The target is a DUF2605 domain-containing protein from Cyanophyceae: MINPYFPEPDLFSVRLGPLLGDYHYWLSRSRSLLEFEKIDFLDTQQQSDLLGRVHQTLSEVIAARSLFKATYGQIGIELNLLETWHDLVSECWQIMIQLRLGQSN

The starting binder is a nanobody (VHH): EVQLVESGGGLVQPGGSLTLSCAASGSNDKFALMAWYRQAPGKKRELVAGILPSGGTLYMDSVKGRFTISRDNAKNSVYLQMNSLRAEDTAVYYCAAQDYRSEDNIDYWGQGTLVTVSS

Folding the sequences together gives this model.
């Protein structure tokens, strides 16, 4: 079962390390979902476009997180880039929640 | 095969400026990261700055505000503008790239270009 709650952090108060970890986790789960499940409320083009965006963003997050670890937290990431990543993660999380609501048990 | 070639290194006085260039060949813009690293004598190679496919940039705190990484897609090139240079910036500077499918690894390195900051 997917956790139905995604934290909505205030980016000004969130430590970068845990934030990057959360993005990595949720984007990885979203990639797996979009690759292996047909999402009823998305048409084929919508799902393909979303998967493409998830692939690109996951690669960026992986690269940034790797650099953050290797530098002991001594890199800075622009806030507008973090917001872009956050928006995609939130979009994917909303899809996961919608999928769970359609799967009444 | 991907090849990265750096240029622009040299001798400069403290407070001066240099621009480093890195031309990538054999690439289809499939890098998850392009970056500059440096290695000073007797020290480990360290990150300086990175640029992501979206154009987003990353900087070490020690160079933030003095160095600027950028790219020119038409020339398939990445640049490092270094201003307000200090003696501690003396190092061999390397262009580096991470393959899009790679995780946690720099896959390609240039041969390096020497920057010397000295009075």
């Amino acid at each position: 079962m997917i956790n139905p709650y995604f934290p909505e952090p205030d980016l000004f108060s969130v430590r970068l390390g845990p934030l990057l970890g959360d993005y990595h986790y949720w984007l990885s789960r979203s990639r797996s979902l979009l690759e292996f499940e047909k999402i009823d409320f998305l048409d084929t083009q919508q799902q393909s476009d979303l998967l493409g965006r998830v692939h690109q963003t996951l690669s960026e997050v992986i690269a940034a997180r790797s650099l953050f670890k290797a530098t002991y937290g001594q890199i800075g990431i622009e806030l507008n880039l973090l917001e872009t990543w956050h928006d995609l993660v939130s979009e994917c999380w909303q899809i996961m929640i919608q999928l769970r609501l359609g799967q009444s048990n | 095969e991907v090849q990265l070639v750096e240029s622009g290194g040299g001798l400069v006085q403290p407070g001066g400026s240099l621009t480093l260039s890195c031309a990538a060949s054999g690439s289809n813009d499939k890098f998850a990261l392009m970056a500059w690293y440096r290695q000073a004598p007797g020290k480990k190679r360290e990150l300086v700055a990175g640029i992501l496919p979206s154009g987003g940039t990353l900087y070490m705190d020690s160079v933030k505000g003095r160095f600027t990484i950028s790219r020119d897609n038409a020339k398939n090139s990445v640049y490092l503008q270094m201003n307000s240079l200090r003696a501690e910036d003396t190092a061999v500077y390397y262009c580096a790239a991470q393959d899009y499918r790679s995780e946690d690894n720099i896959d390609y390195w240039g041969q390096g270009t020497l920057v010397t900051v000295s009075s």

The site combines a helical face of the target, including S59, E60, A63, L67 and W85, with a short strand at I75 to I77 and its flanking residues Q74 and E78. The binder approaches mainly through CDR2 and nearby framework. Numbering is sequential along each chain rather than by an antibody scheme, and residues below are the binder's unless marked as the target's. All structures and binding outcomes here come from calculation, not experiment.

## Mutant 1: position 54

S to R at position 54 is a large predicted loss against the starting design, our first incumbent. S54 hydrogen-bonds to target E60 through both backbone and hydroxyl. Arginine offers a complementary charge but is probably too long for that arrangement, and the mutant has no reliable modelled pose.

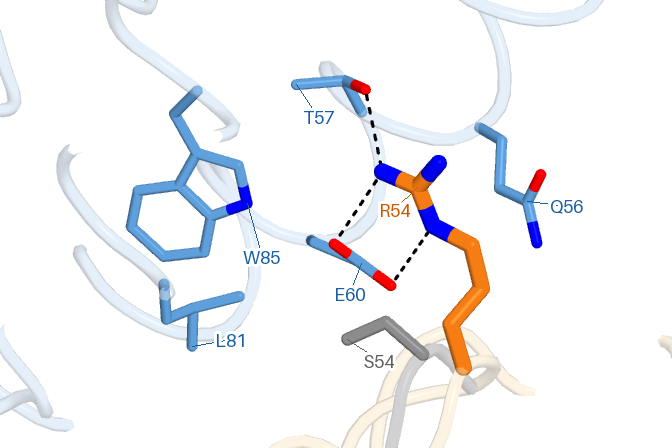
S to R at position 54, with the old side chain gray, the new one orange, and target Q56, T57, E60, L81 and W85 blue. Throughout, dashed lines are the polar contacts of just the one model drawn; the description keeps to bonds found in a majority of the models.

## Mutant 2: position 98

Q to Y at position 98 is strongly disfavored by the calculation. Q98, in CDR3, only grazes target A63, yet with tyrosine the binder cannot be placed with confidence. There may be no room for a ring.

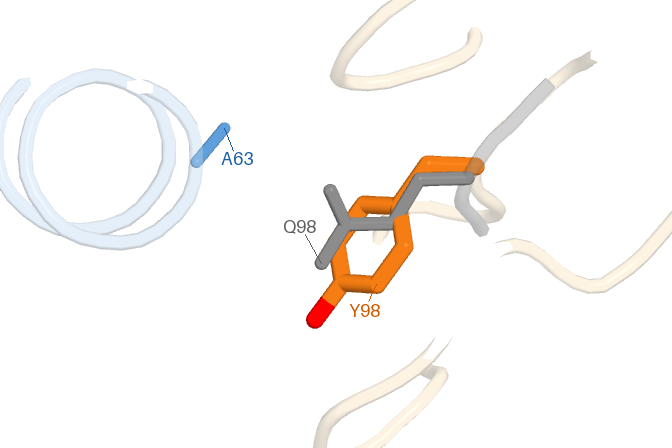
Q to Y at position 98, laid onto the earlier design's pose beside target A63.

## Mutant 3: position 58

L to F at position 58 gives a poorer predicted binder. L58, in CDR2, rests against target I77, while phenylalanine leaves the docking uncertain. Both are hydrophobic, so shape is the likely problem.

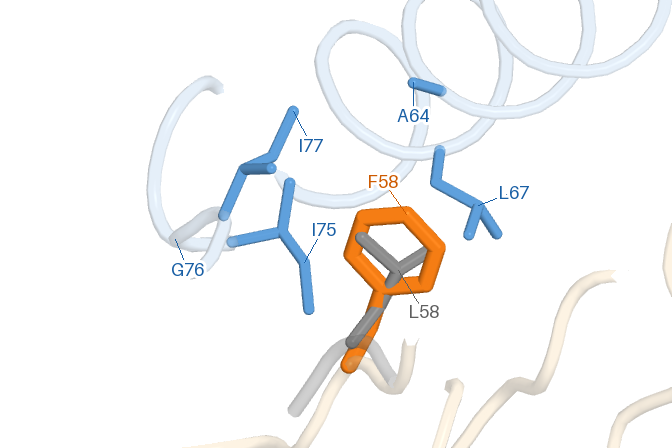
L to F at position 58, with target A64, L67, I75, G76 and I77.

## Mutant 4: position 100

Y to N at position 100 is predicted to be neutral, and the incumbent stays. Y100, in CDR3, hydrogen-bonds to the backbone of target Q56 and lies against target S59. Asparagine only brushes that serine, while L58 gains contact with target A64. Either the tyrosine contributes little or the new packing compensates.

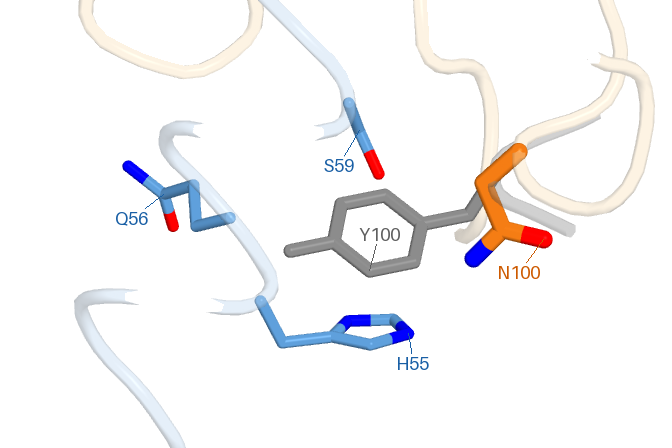
Y to N at position 100, near target H55, Q56 and S59.

## Mutant 5: position 59

Y to M at position 59 is a large predicted gain, and this mutant becomes the incumbent. Either residue at this CDR2 position makes the same backbone-to-backbone hydrogen bond with target G76, so that contact does not explain the result. The flexible methionine may let its neighbors settle better along the target strand.

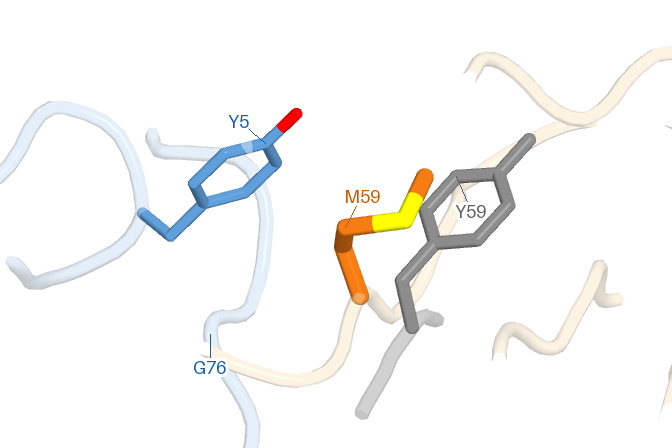
Y to M at position 59, with target Y5 and G76.

## Mutant 6: position 53

P to N at position 53 is predicted to be deleterious. The CDR2 proline sits against target E60, whereas asparagine only skims target Q56 and E60. In CDR3, E103 also loses its packing with target I62. Proline's rigidity plausibly helps shape the loop.

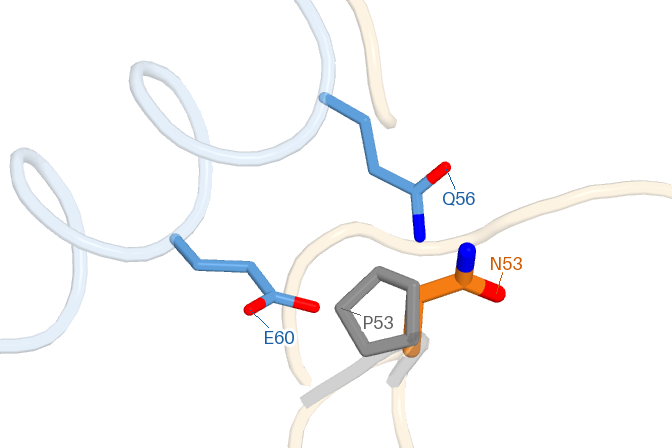
P to N at position 53, beside target Q56 and E60.

## Mutant 7: position 54

With S to T at position 54, the modelled interaction gets much weaker. Threonine keeps a hydroxyl that could bond to target E60, but no dependable pose emerges. Even an added methyl group seems to crowd this spot or distort the loop.

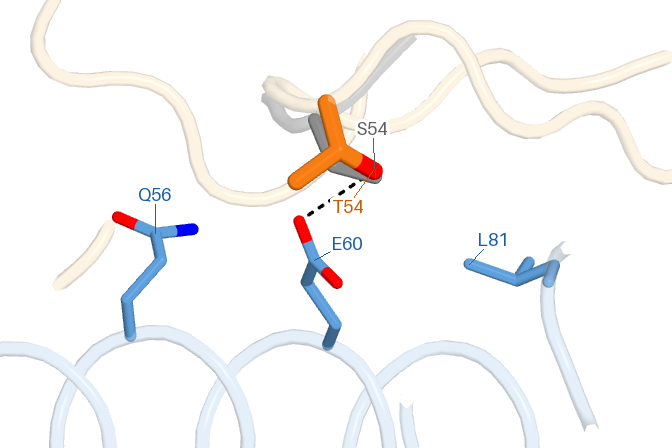
S to T at position 54, with target Q56, E60 and L81.

## Mutant 8: position 56

G to D at position 56 gives a much poorer predicted binder. The CDR2 glycine lies just within reach of target E78 and L81, and with aspartate the binding mode becomes uncertain. Repulsion from the glutamate may contribute, as may the loss of glycine's small size and backbone freedom.

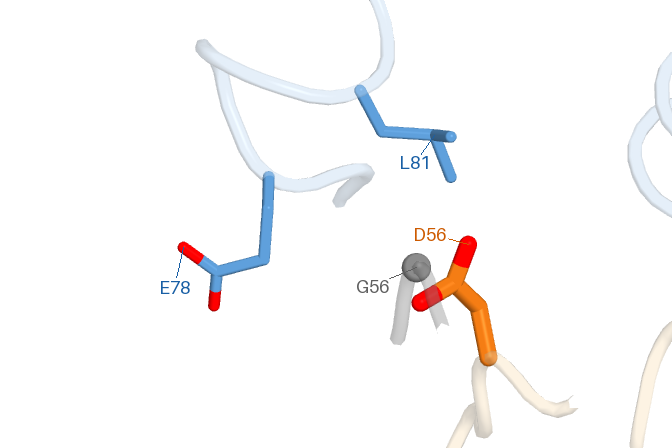
G to D at position 56, near target E78 and L81.

## Mutant 9: positions 54 and 103

S to K at position 54 with E to L at position 103 is predicted to be strongly deleterious. In the incumbent, S54 bonds to target E60 and E103 leans on target I62, while the mutant yields no trustworthy complex. Earlier results make losing serine the likely cause, but the mutation at 103 is not tested alone.

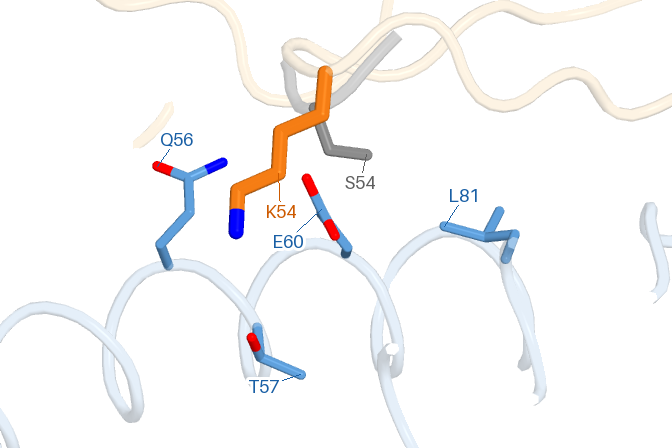
S to K at position 54, with target Q56, T57, E60 and L81.

## Mutant 10: positions 56 and 57

G to F at position 56 with T to K at position 57 is a large predicted loss. Phenylalanine reaches target I77, E78 and L81, but lysine gives up the threonine's hydrogen bond to target E78 and finds no stable partner.

The binder also shifts. A32 gains contact with target S59 and A63, and L33 with target A63, while L47 leaves target L67 and T71, and L58 leaves target I77. The new contacts apparently cannot replace the old, though neither mutation can be blamed separately.

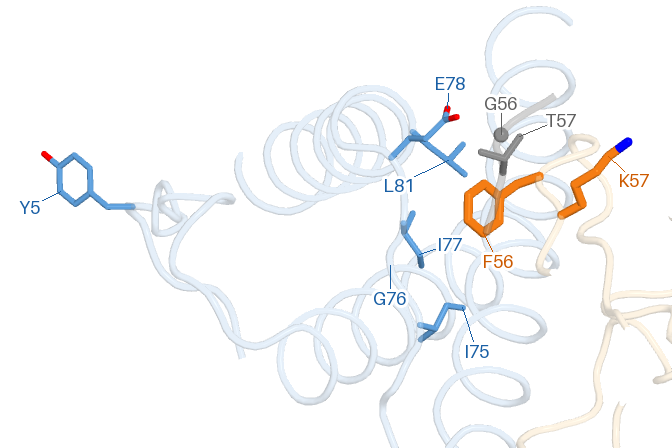
G to F at position 56 and T to K at position 57, with target Y5, I75 to E78, and L81.

## Mutant 11: position 54

S to F at position 54 is heavily disfavored by the calculation. Phenylalanine has no hydroxyl for target E60, and the binder finds no convincing placement. Every replacement tried here is larger than serine, which suggests a tight limit on size.

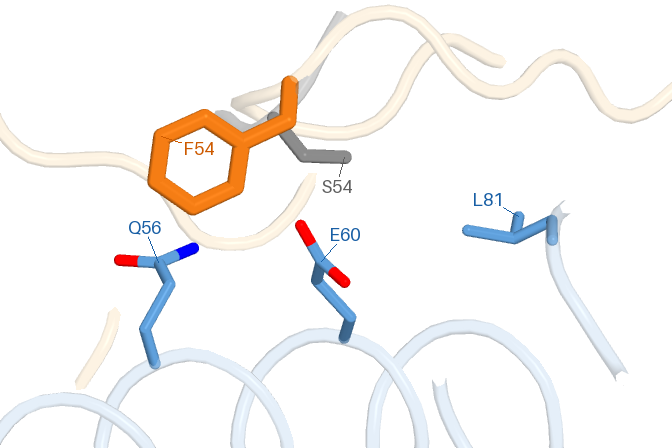
S to F at position 54, beside target Q56, E60 and L81.

## Mutant 12: positions 28 and 104

N to L at position 28 with D to T at position 104 is predicted to be beneficial, and both join M59 in the incumbent. Position 28, in CDR1, has no persistent target contact before or after, and position 104, in CDR3, only grazes target S66 either way. The contacts do not explain the gain, and neither mutation can take sole credit.

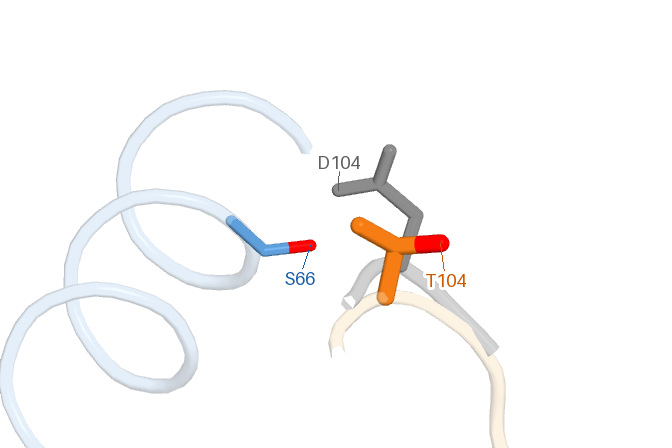
D to T at position 104, next to target S66.

## Mutant 13: position 58

L to Q at position 58 makes the modelled interaction much weaker. In the incumbent, L58 nestles against target A64 and I77, and with glutamine the pose is no longer well defined. A polar amide probably suits this hydrophobic patch poorly, more so than the bulky phenylalanine does.

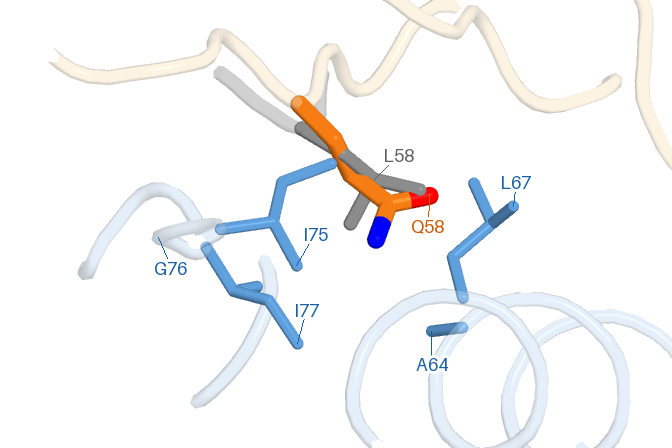
L to Q at position 58, with target A64, L67, I75, G76 and I77.

## Mutant 14: position 52

L to H at position 52 gives a far poorer predicted binder. The CDR2 leucine touches target E60 and W85, while histidine keeps only the glutamate contact. Losing hydrophobic packing against the tryptophan is the likely cost.

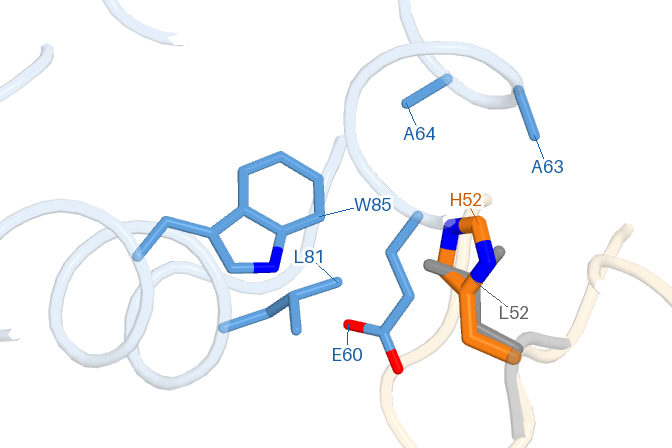
L to H at position 52, among target E60, A63, A64, L81 and W85.

## Mutant 15: positions 56 and 101

G to A at position 56 with R to Y at position 101 is a large predicted loss. Alanine presses against target L81, and the CDR3 tyrosine brushes target H55 where arginine has no lasting contact. However, L52 loses target W85, and T57 loses its hydrogen bond and packing with target E78. A side chain at 56 may displace CDR2, which fits the other mutants there, but this pair does not isolate the effect.

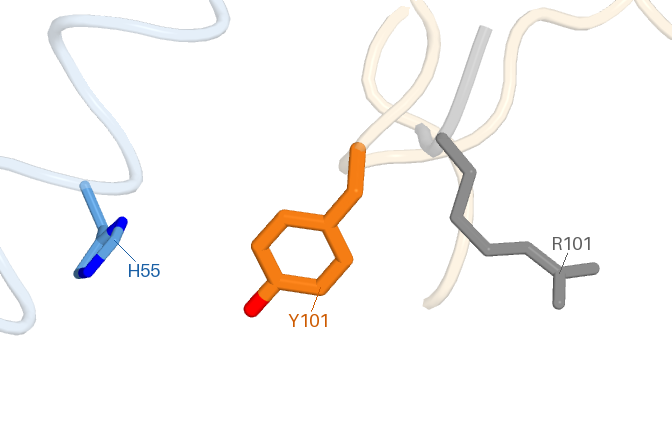
R to Y at position 101, beside target H55.

## Mutant 16: position 59

M to Y at position 59 is disfavored by the calculation. Restoring tyrosine preserves the backbone bond with target G76, but packing disappears between T57 and target E78, L58 and target A64, and M60 and target I75. This supports the inference that methionine acts through its neighbors.

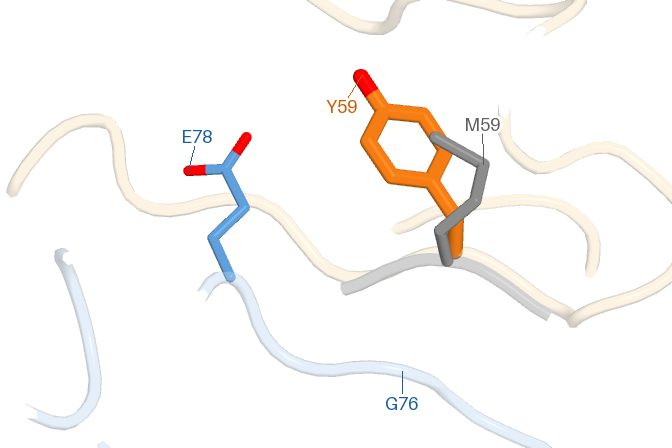
M to Y at position 59, with target G76 and E78.

## Mutant 17: position 32

A to V at position 32 gives a better predicted binder and is carried forward. The CDR1 alanine hardly reaches target S59, whereas valine sits against target S59 and A63. Its extra carbons probably fill a small gap along the helix.

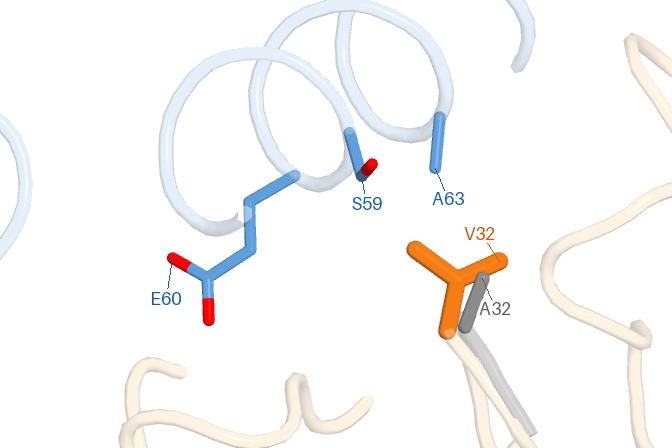
A to V at position 32, near target S59, E60 and A63.

## What the predictions favor

The best design carries L28, V32, M59 and T104, and is a far better predicted binder than the start, with a confidently modelled interface: EVQLVESGGGLVQPGGSLTLSCAASGSLDKFVLMAWYRQAPGKKRELVAGILPSGGTLMMDSVKGRFTISRDNAKNSVYLQMNSLRAEDTAVYYCAAQDYRSETNIDYWGQGTLVTVSS

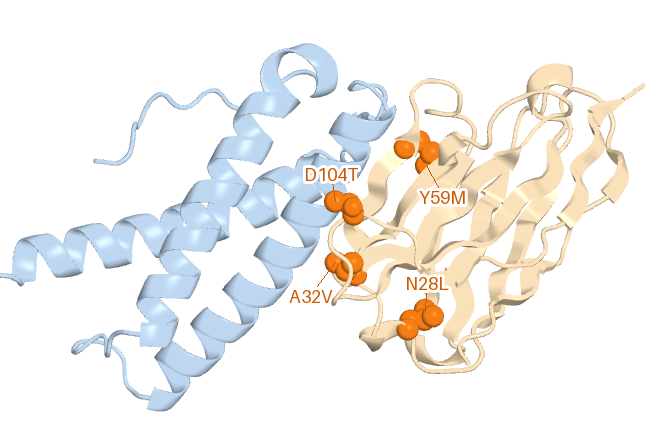
The final complex, with the target pale blue, the binder pale orange, and side chains that differ from the start as orange spheres.

The predictions favor an interface carried by CDR2. On the helical face, they prefer a small serine at 54 bonding to target E60, proline at 53, and a hydrophobic leucine at 52 reaching target W85. Along the strand and its flanks, the backbones of T57, M59 and D61 pair with target E78, G76 and Q74, with methionine preferred over tyrosine at 59. The aliphatic L58 covers target A64 and I77.

Around that core, valine is favored over alanine at 32. L33 and L47 cover target L67, and M60 meets target T71, Q74 and I75, though none of these binder positions is varied. L28 and T104 are favored as a pair, while position 100 tolerates asparagine.

The calculations argue against enlarging S54, replacing G56 or P53, putting histidine at 52, using a polar or aromatic residue at 58, and placing tyrosine at 98. Added packing appears useful when it leaves the CDR2 contacts intact.